The target was a MOSC domain-containing protein from Gammaproteobacteria, or possibly one domain of it, with the sequence: MRWRSLLPPWRRSAPAPRLAAIFVSPRAGAPMQALRAADAATGQGLVGDRYQTGSGHWHPVESCQVTLISADDLGRAQRRLPVALDHGEHRRNLVISGMRTRALEGRRFRIGTAQFEYWKPRPPCGYINQVTGENMAKALGRNSGVCLLVLEGGRLEVGDAVILEPPETA

The starting binder was a 77-residue minibinder: NNEDEAGQKAVDDQYPLQQELSELLEAGDVEAAREKLKEMEEYIEANKDQDDFVKWLHNYHLKAYKEALEAVEKKQQ

Predicted complex (target, then binder):
């Protein structure tokens, strides 16, 4: 256990994409809460989140099981805003680092023991502007995140690798 | 600036319409949902001169709610 994997230098040249943050909200309009870990429920969402219980703002047609945005895309939006996005103001469940959100389009991937599939873009709504009083919708723009399906439930922890599956398994 | 504010308003004004549509569709009130959807269409037409992002967002939601209405209608038949 104390033996950590020591990769050759050529295998360590770039950081792997990772889960950087987890946010949930128990109901529509409630503040997002940061978690160190969460359970994903197959076909439903993150346990304790508004989408998993069907109590979010979005009707089932508009709803997602899990929402995700990359830290890179948040950073771009952050440069256009006078407010920070550190406490889940973006209202996305998962923040990943080391890749752009667009890299997940059309893909299946694993985080921890859970498996996800890209579903559709997750554009901002008018509510997100009301949360901060800023034009967050425009700052996020078309790179505002994605909706995911939970194909196989499992546990996620901040720091878990994001592992893309080959396109042929989709 | 005035252009950013107009774009923000065009996005913000859609939220109450979306909330009402979602509630009506959840209740299965197809007739009321259709009327609210027409109101959304009229707003989008009045804002057709907004920038490409606003237009994309408006049409994304319009399409999603039209599909939702069709799905609710089919379940009632």
């Amino acid at each position: 256990m104390r033996w950590r994997s020591l990769l050759p230098p050529w295998r360590r040249s770039a950081p792997a994409p990772r889960l950087a943050a987890i946010f949930v909200s128990p109901r529509a309009g409630a503040p997002m809460q940061a978690l160190r870990a969460a359970d994903a429920a197959t076909g439903q969402g993150l346990v304790g989140d508004r989408y998993q219980t069907g109590s979010g703002h979005w009707h089932p047609v508009e709803s997602c099981q899990v929402t995700l945005i990359s830290a890179d895309d948040l950073g771009r939006a952050q440069r256009r805003l006078p407010v920070a996005l550190d406490h889940g103001e973006h209202r996305r469940n998962l923040v990943i680092s080391g890749m752009r959100t667009r890299a997940l389009e059309g893909r299946r991937f694993r985080i921890g023991t859970a498996q996800f599939e890209y579903w559709k873009p997750r554009p901002p709504c008018g509510y997100i502007n009301q949360v901060t009083g800023e034009n967050m919708a425009k700052a996020l723009g078309r790179n505002s995140g994605v909706c995911l399906l939970v194909l196989e439930g499992g546990r996620l922890e901040v720091g878990d690798a994001v592992i893309l599956e080959p396109p042929e398994t989709a | 600036n005035n252009e950013d504010e107009a774009g923000q308003k065009a996005v913000d004004d859609q939220y109450p319409l979306q909330q009402e549509l979602s509630e009506l569709l959840e209740a299965g009130d197809v007739e009321a949902a259709r009327e609210k959807l027409k109101e959304m269409e009229e707003y989008i037409e009045a804002n057709k001169d907004q920038d490409d992002f606003v237009k994309w967002l408006h049409n994304y939601h319009l399409k999603a709610y039209k599909e939702a209405l069709e799905a609710v209608e089919k379940k009632q038949q």

The site on the target comprised a loop running from Trp58 to Glu62 and a stretch of loops and helices from Pro123 to Arg142. The binder faced it with helices 1 and 3 and the loop residue Asp51. All structures and changes in binding described here came from computation, not experiment. Each design was built on the best so far, called the reference, and compared with it.

The first design, D12N in helix 1, raised computed binding and became the reference. Aspartate and asparagine both hydrogen-bonded to the target's Asn129, so the contacts alone did not explain the gain. A neutral amide may cost less to shield from water than a carboxylate.

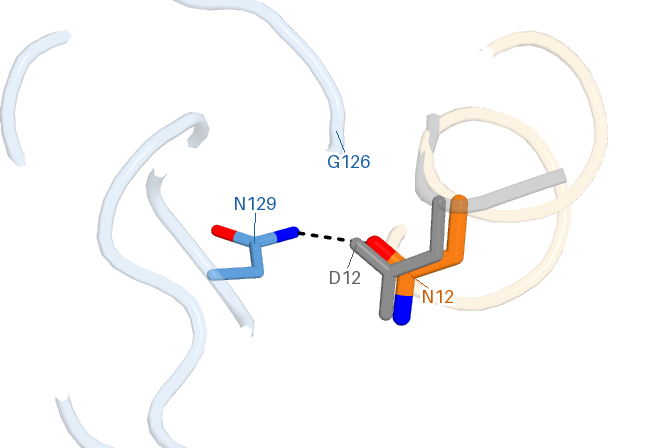
D12N beside the target's Gly126 and Asn129, with the old side chain in gray, the new one in orange and target residues in blue. Here and below, any dashes link polar atoms that lie close in one sampled model; a bond that most other predictions lack is treated as absent in the text.

With E26I, also in helix 1, computed binding went down, and the change was dropped. Glutamate had rested against the target's His57, whereas isoleucine lay on Trp58, and the binder's Ser22 and Leu25 gained contact with the target's Pro60. This added packing brought no benefit, perhaps because the position favors a polar side chain.

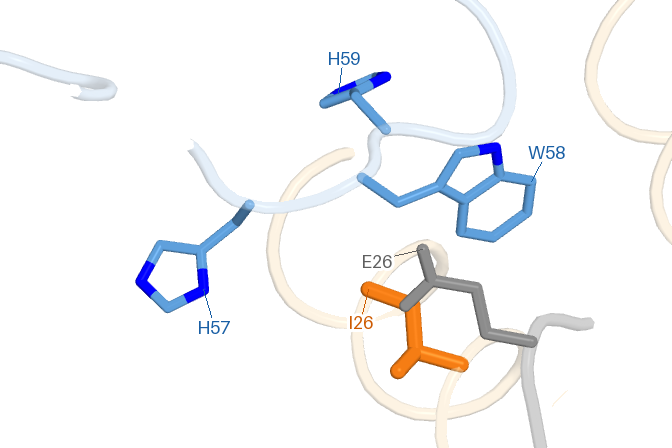
E26I with the target's His57, Trp58 and His59.

Y15M came out behind in the prediction and was not kept. In the middle of helix 1, tyrosine had covered the target's Cys125, Gly126 and Tyr127, but methionine retained only Gly126 and Tyr127. A broad, rigid ring probably fits this surface better than a narrow, flexible chain.

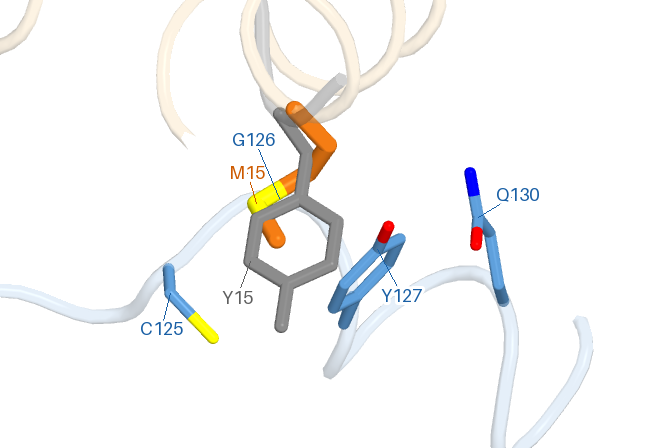
Y15M against the target's Cys125, Gly126, Tyr127 and Gln130.

One helical turn earlier, V11L lowered computed binding, so valine stayed. It had lightly brushed the target's Cys125, Gly126, Asn129 and Ala137, while leucine grazed only Ala137. The longer side chain apparently fitted the space less well.

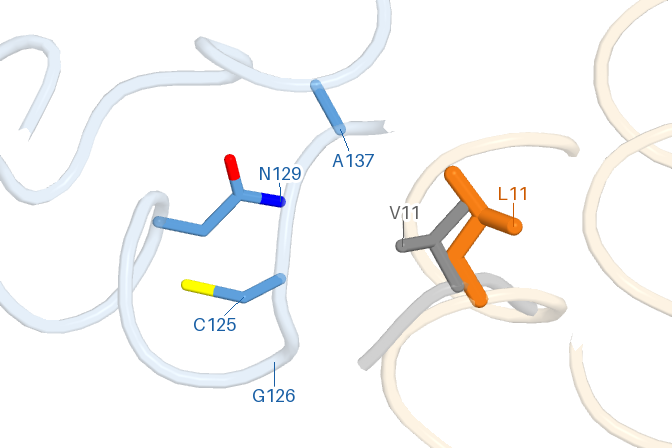
V11L among the target's Cys125, Gly126, Asn129 and Ala137.

E26Q left computed binding about level and was not adopted. Glutamine gave up the contact with the target's His57 and only skimmed Trp58, while the binder's His61 gained a hydrogen bond to the target's Glu62. Together with E26I, this suggested that polarity or shape mattered more here than charge.

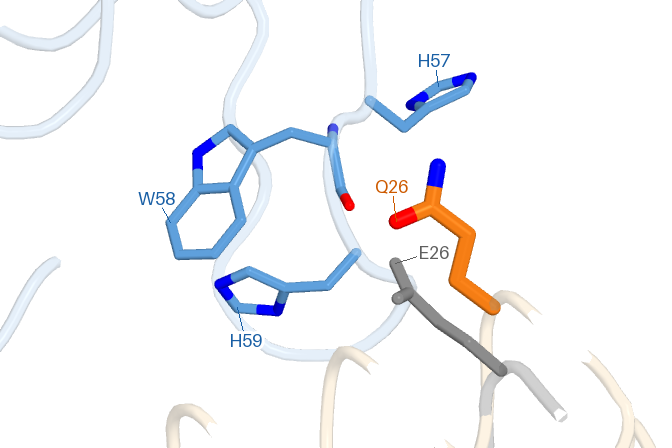
E26Q near the target's His57, Trp58 and His59.

D51M, in the loop before helix 3, fell far behind in the prediction and was discarded. Aspartate had formed a salt bridge with the target's Lys138, and with methionine the model could not place the binder reliably. The charge pair, which methionine cannot make, probably helped anchor the complex.

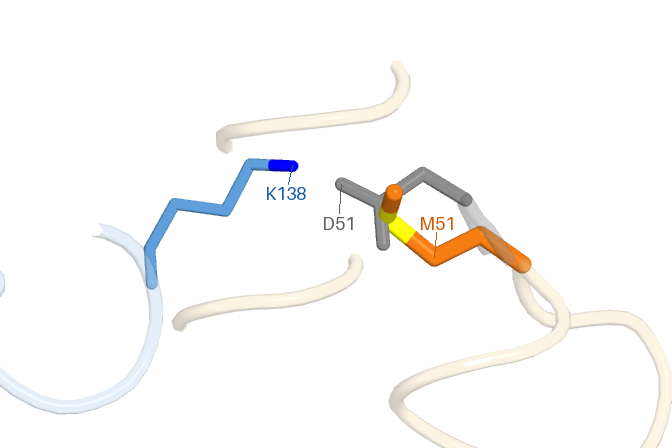
D51M and the target's Lys138.

The next design combined S22T in helix 1 with Y65F in helix 3 and came out roughly even in the prediction, leaving the reference unchanged. Ser22 had packed against and hydrogen-bonded to the target's His59, whereas threonine lay on Pro60. At position 65, the ring kept the target's Val61 and exchanged Pro60 for Trp58. Both changes may have been tolerated, or their effects may have cancelled.

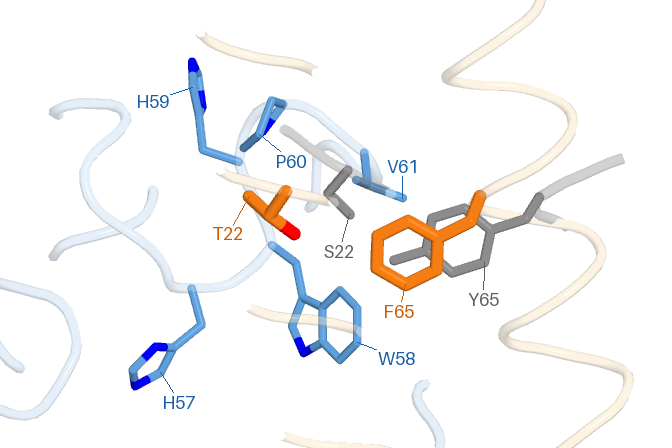
S22T and Y65F along the target loop from His57 to Val61.

Computed binding went up with Q8K, early in helix 1, and this design became the reference. Lysine preserved glutamine's packing on the target's Asn135 and added a hydrogen bond to the backbone of Gly133. Its long chain and terminal amine are well suited to reaching a backbone carbonyl, which plausibly explained the gain.

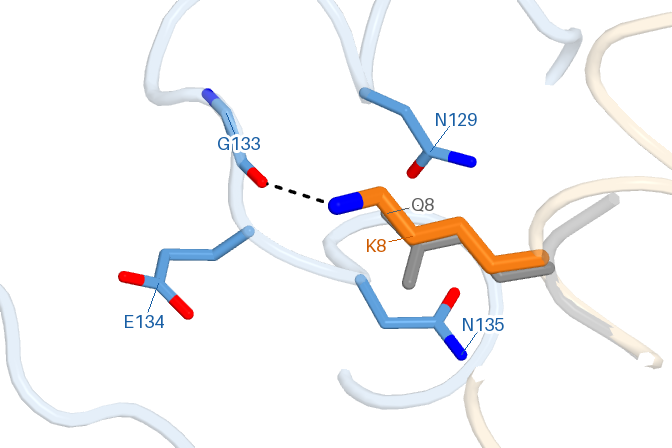
Q8K with the target's Asn129, Gly133, Glu134 and Asn135.

At the same position, K8I sent computed binding sharply down, and lysine was retained. Isoleucine still lay against the target's Asn135 but could not bond to Gly133. The binder also lost a backbone hydrogen bond between its Asp4 and that asparagine, along with the packing of its Ser22 on the target's His59. Since glutamine had also lacked the Gly133 bond, the branched, nonpolar side chain may additionally have disturbed how the helix sat.

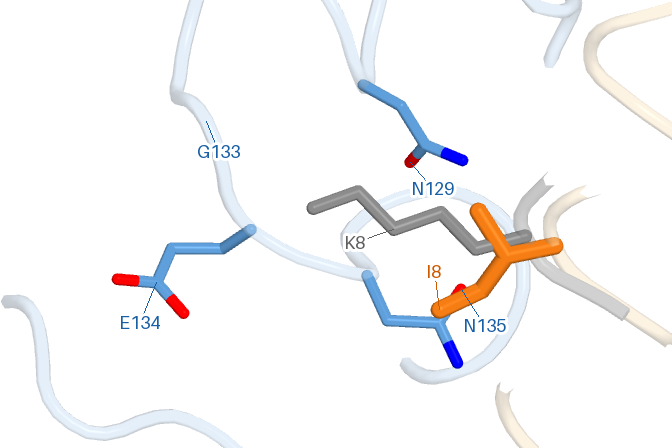
K8I facing the target's Asn129, Gly133, Glu134 and Asn135.

E42D in helix 2 and Y60E in helix 3 together came out ahead in the prediction, and both were carried forward. Position 42 had no lasting contact with the target in either form. Tyr60 had packed on the target's Pro123 and hydrogen-bonded to the backbone of Pro121, whereas glutamate merely grazed Pro123.

Elsewhere, the binder's Tyr15 gained a hydrogen bond to the target's Glu62, and its Gln18 packed against and bonded to the target's His59. The binder's Ser22 and Tyr65 lost their packing on His59 and Val61, respectively. A resettling of helix 1 may have outweighed the losses, although neither change could be credited alone.

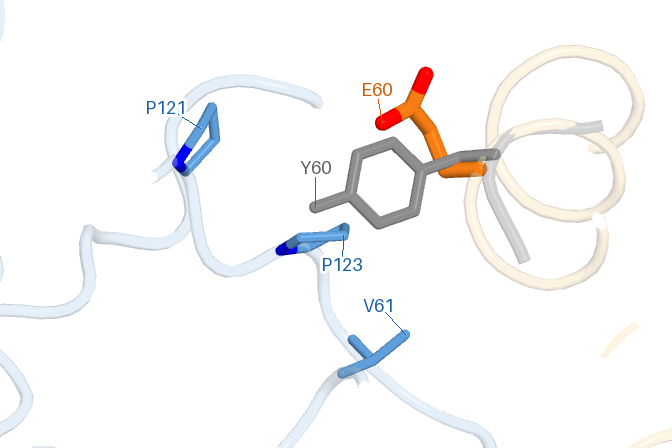
Y60E near the target's Val61, Pro121 and Pro123.

Q18M, in helix 1, reduced computed binding and was set aside. Glutamine's hydrogen bond and packing with the target's His59 gave way to slight contact with Glu62 and Cys125. The binder's Tyr65 regained the target's Val61, but its Tyr15 lost the bond to Glu62, and its His61 and Ala64 lost packing on the same target loop. The amide seemed to support a polar network that methionine could not.

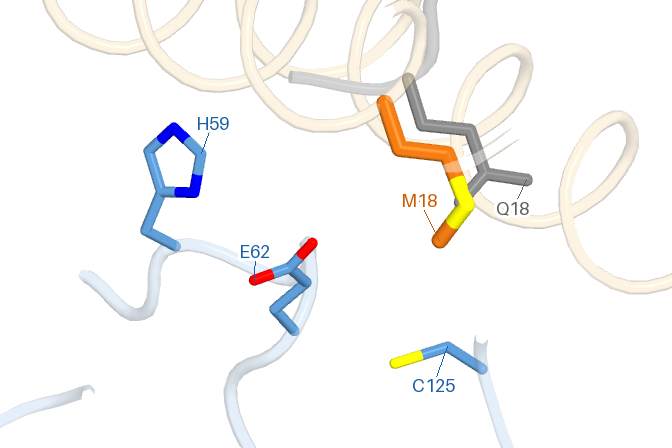
Q18M with the target's His59, Glu62 and Cys125.

The neighboring change Q19V also finished behind the reference in the prediction. Neither side chain touched the target consistently, yet the binder's Gln18 lost hold of the target's His59, and its Ser22 lost a hydrogen bond to the backbone of the target's Trp58. New packing of the binder's Ala68 on the target's Pro60 did not compensate. Valine favors helices less than glutamine and may have unsettled this segment.

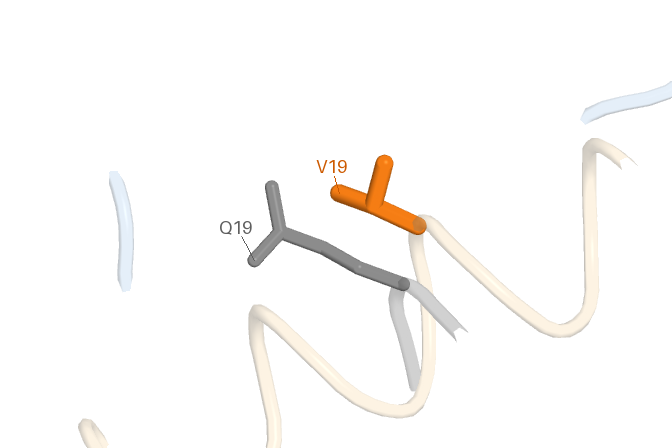
Q19V, with no target residue close enough to be drawn.

When D4M in helix 1 was paired with Y65H in helix 3, computed binding went down, and neither was kept. Where aspartate had only brushed the target's Asn135 and Lys138, methionine packed on both and on Arg80, and its backbone bonded to Asn135. Position 65 shifted from the target's His59 and Pro60 to Trp58 and Val61. The binder's Leu25 and Ala68 gained packing, but its Tyr15 and Gln18 lost their hydrogen bonds to the target. Those losses may have dominated, though the responsible change was not isolated.

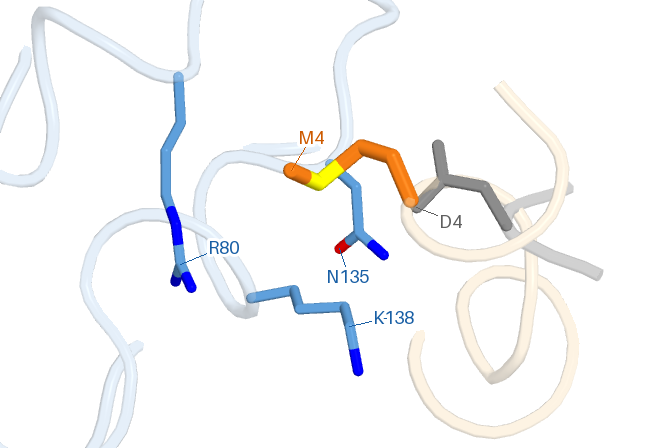
D4M beside the target's Arg80, Asn135 and Lys138.

D13E, in helix 1, came out behind in the prediction, so aspartate remained. Neither residue made stable contact with the target, although the bond from the binder's Tyr15 to the target's Glu62 disappeared. The contacts did not reveal how so conservative a change had this effect.

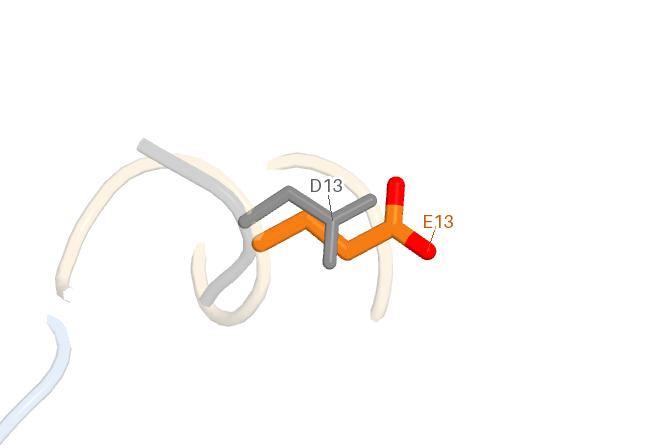
D13E, with no target residue within drawing distance.

Combining Q18M with K63E in helix 3 lowered computed binding and left the reference in place. Methionine lay on the target's Val61 instead of bonding to His59, and position 63 stayed clear of the target. The binder's Tyr65 also lost His59, while its Ala68 gained the target's Pro60. Q18M had been unfavorable alone and could account for the decline, leaving the effect of K63E uncertain.

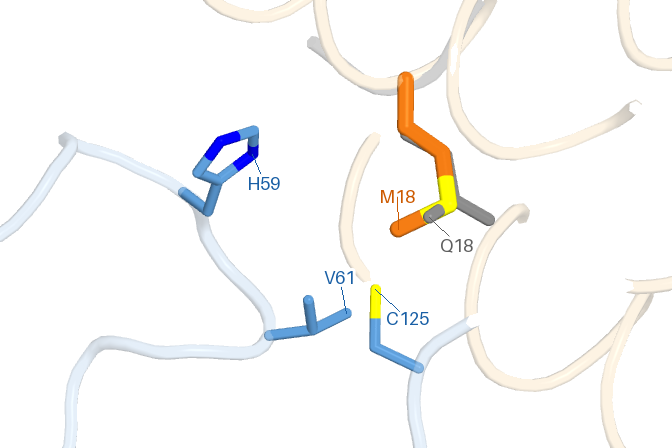
Q18M with the target's His59, Val61 and Cys125.

The best design overall carried Q8K, D12N, E42D and Y60E. It came out far ahead of the starting binder in the prediction, with a confidently modelled interface and the sequence: NNEDEAGKKAVNDQYPLQQELSELLEAGDVEAAREKLKEMEDYIEANKDQDDFVKWLHNEHLKAYKEALEAVEKKQQ

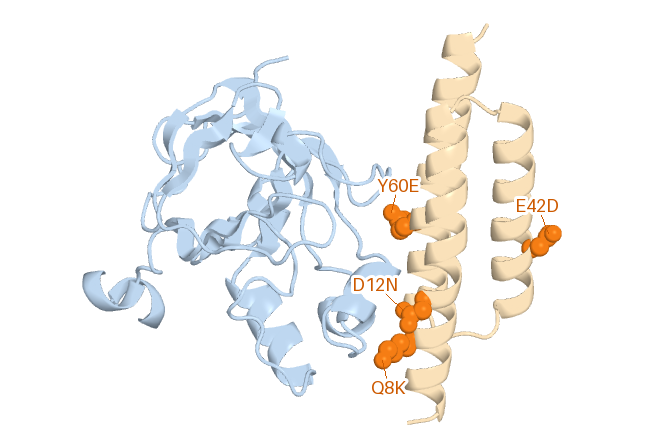
The final complex, with the target in pale blue, the binder in pale orange and side chains that differ from the start as orange spheres.

For this target, the predictions favored a largely polar face on helix 1: lysine at position 8 to reach the target's Gly133 backbone, asparagine at 12 for Asn129, and glutamine at 18 for His59. Tyrosine at 15 supplied a ring for the target's Cys125 to Tyr127 and a hydrogen bond to Glu62. Compact valine was preferred at 11, a polar residue at 26, and aspartate at 51 opposite the target's Lys138.

In helix 3, the binder's Phe53, Trp56 and Leu57 provided hydrophobic packing around the target's Pro123, Pro124 and Ala137 to Arg142, while its His61, Ala64, Tyr65 and Ala68 lined the loop from Trp58 to Val61. Of these, only position 65 was varied, and never alone. The predictions argued against trading the polar contacts for hydrophobic ones, above all at positions 8 and 51, and against assuming that residues facing away from the target, such as 13 and 19, could be changed freely.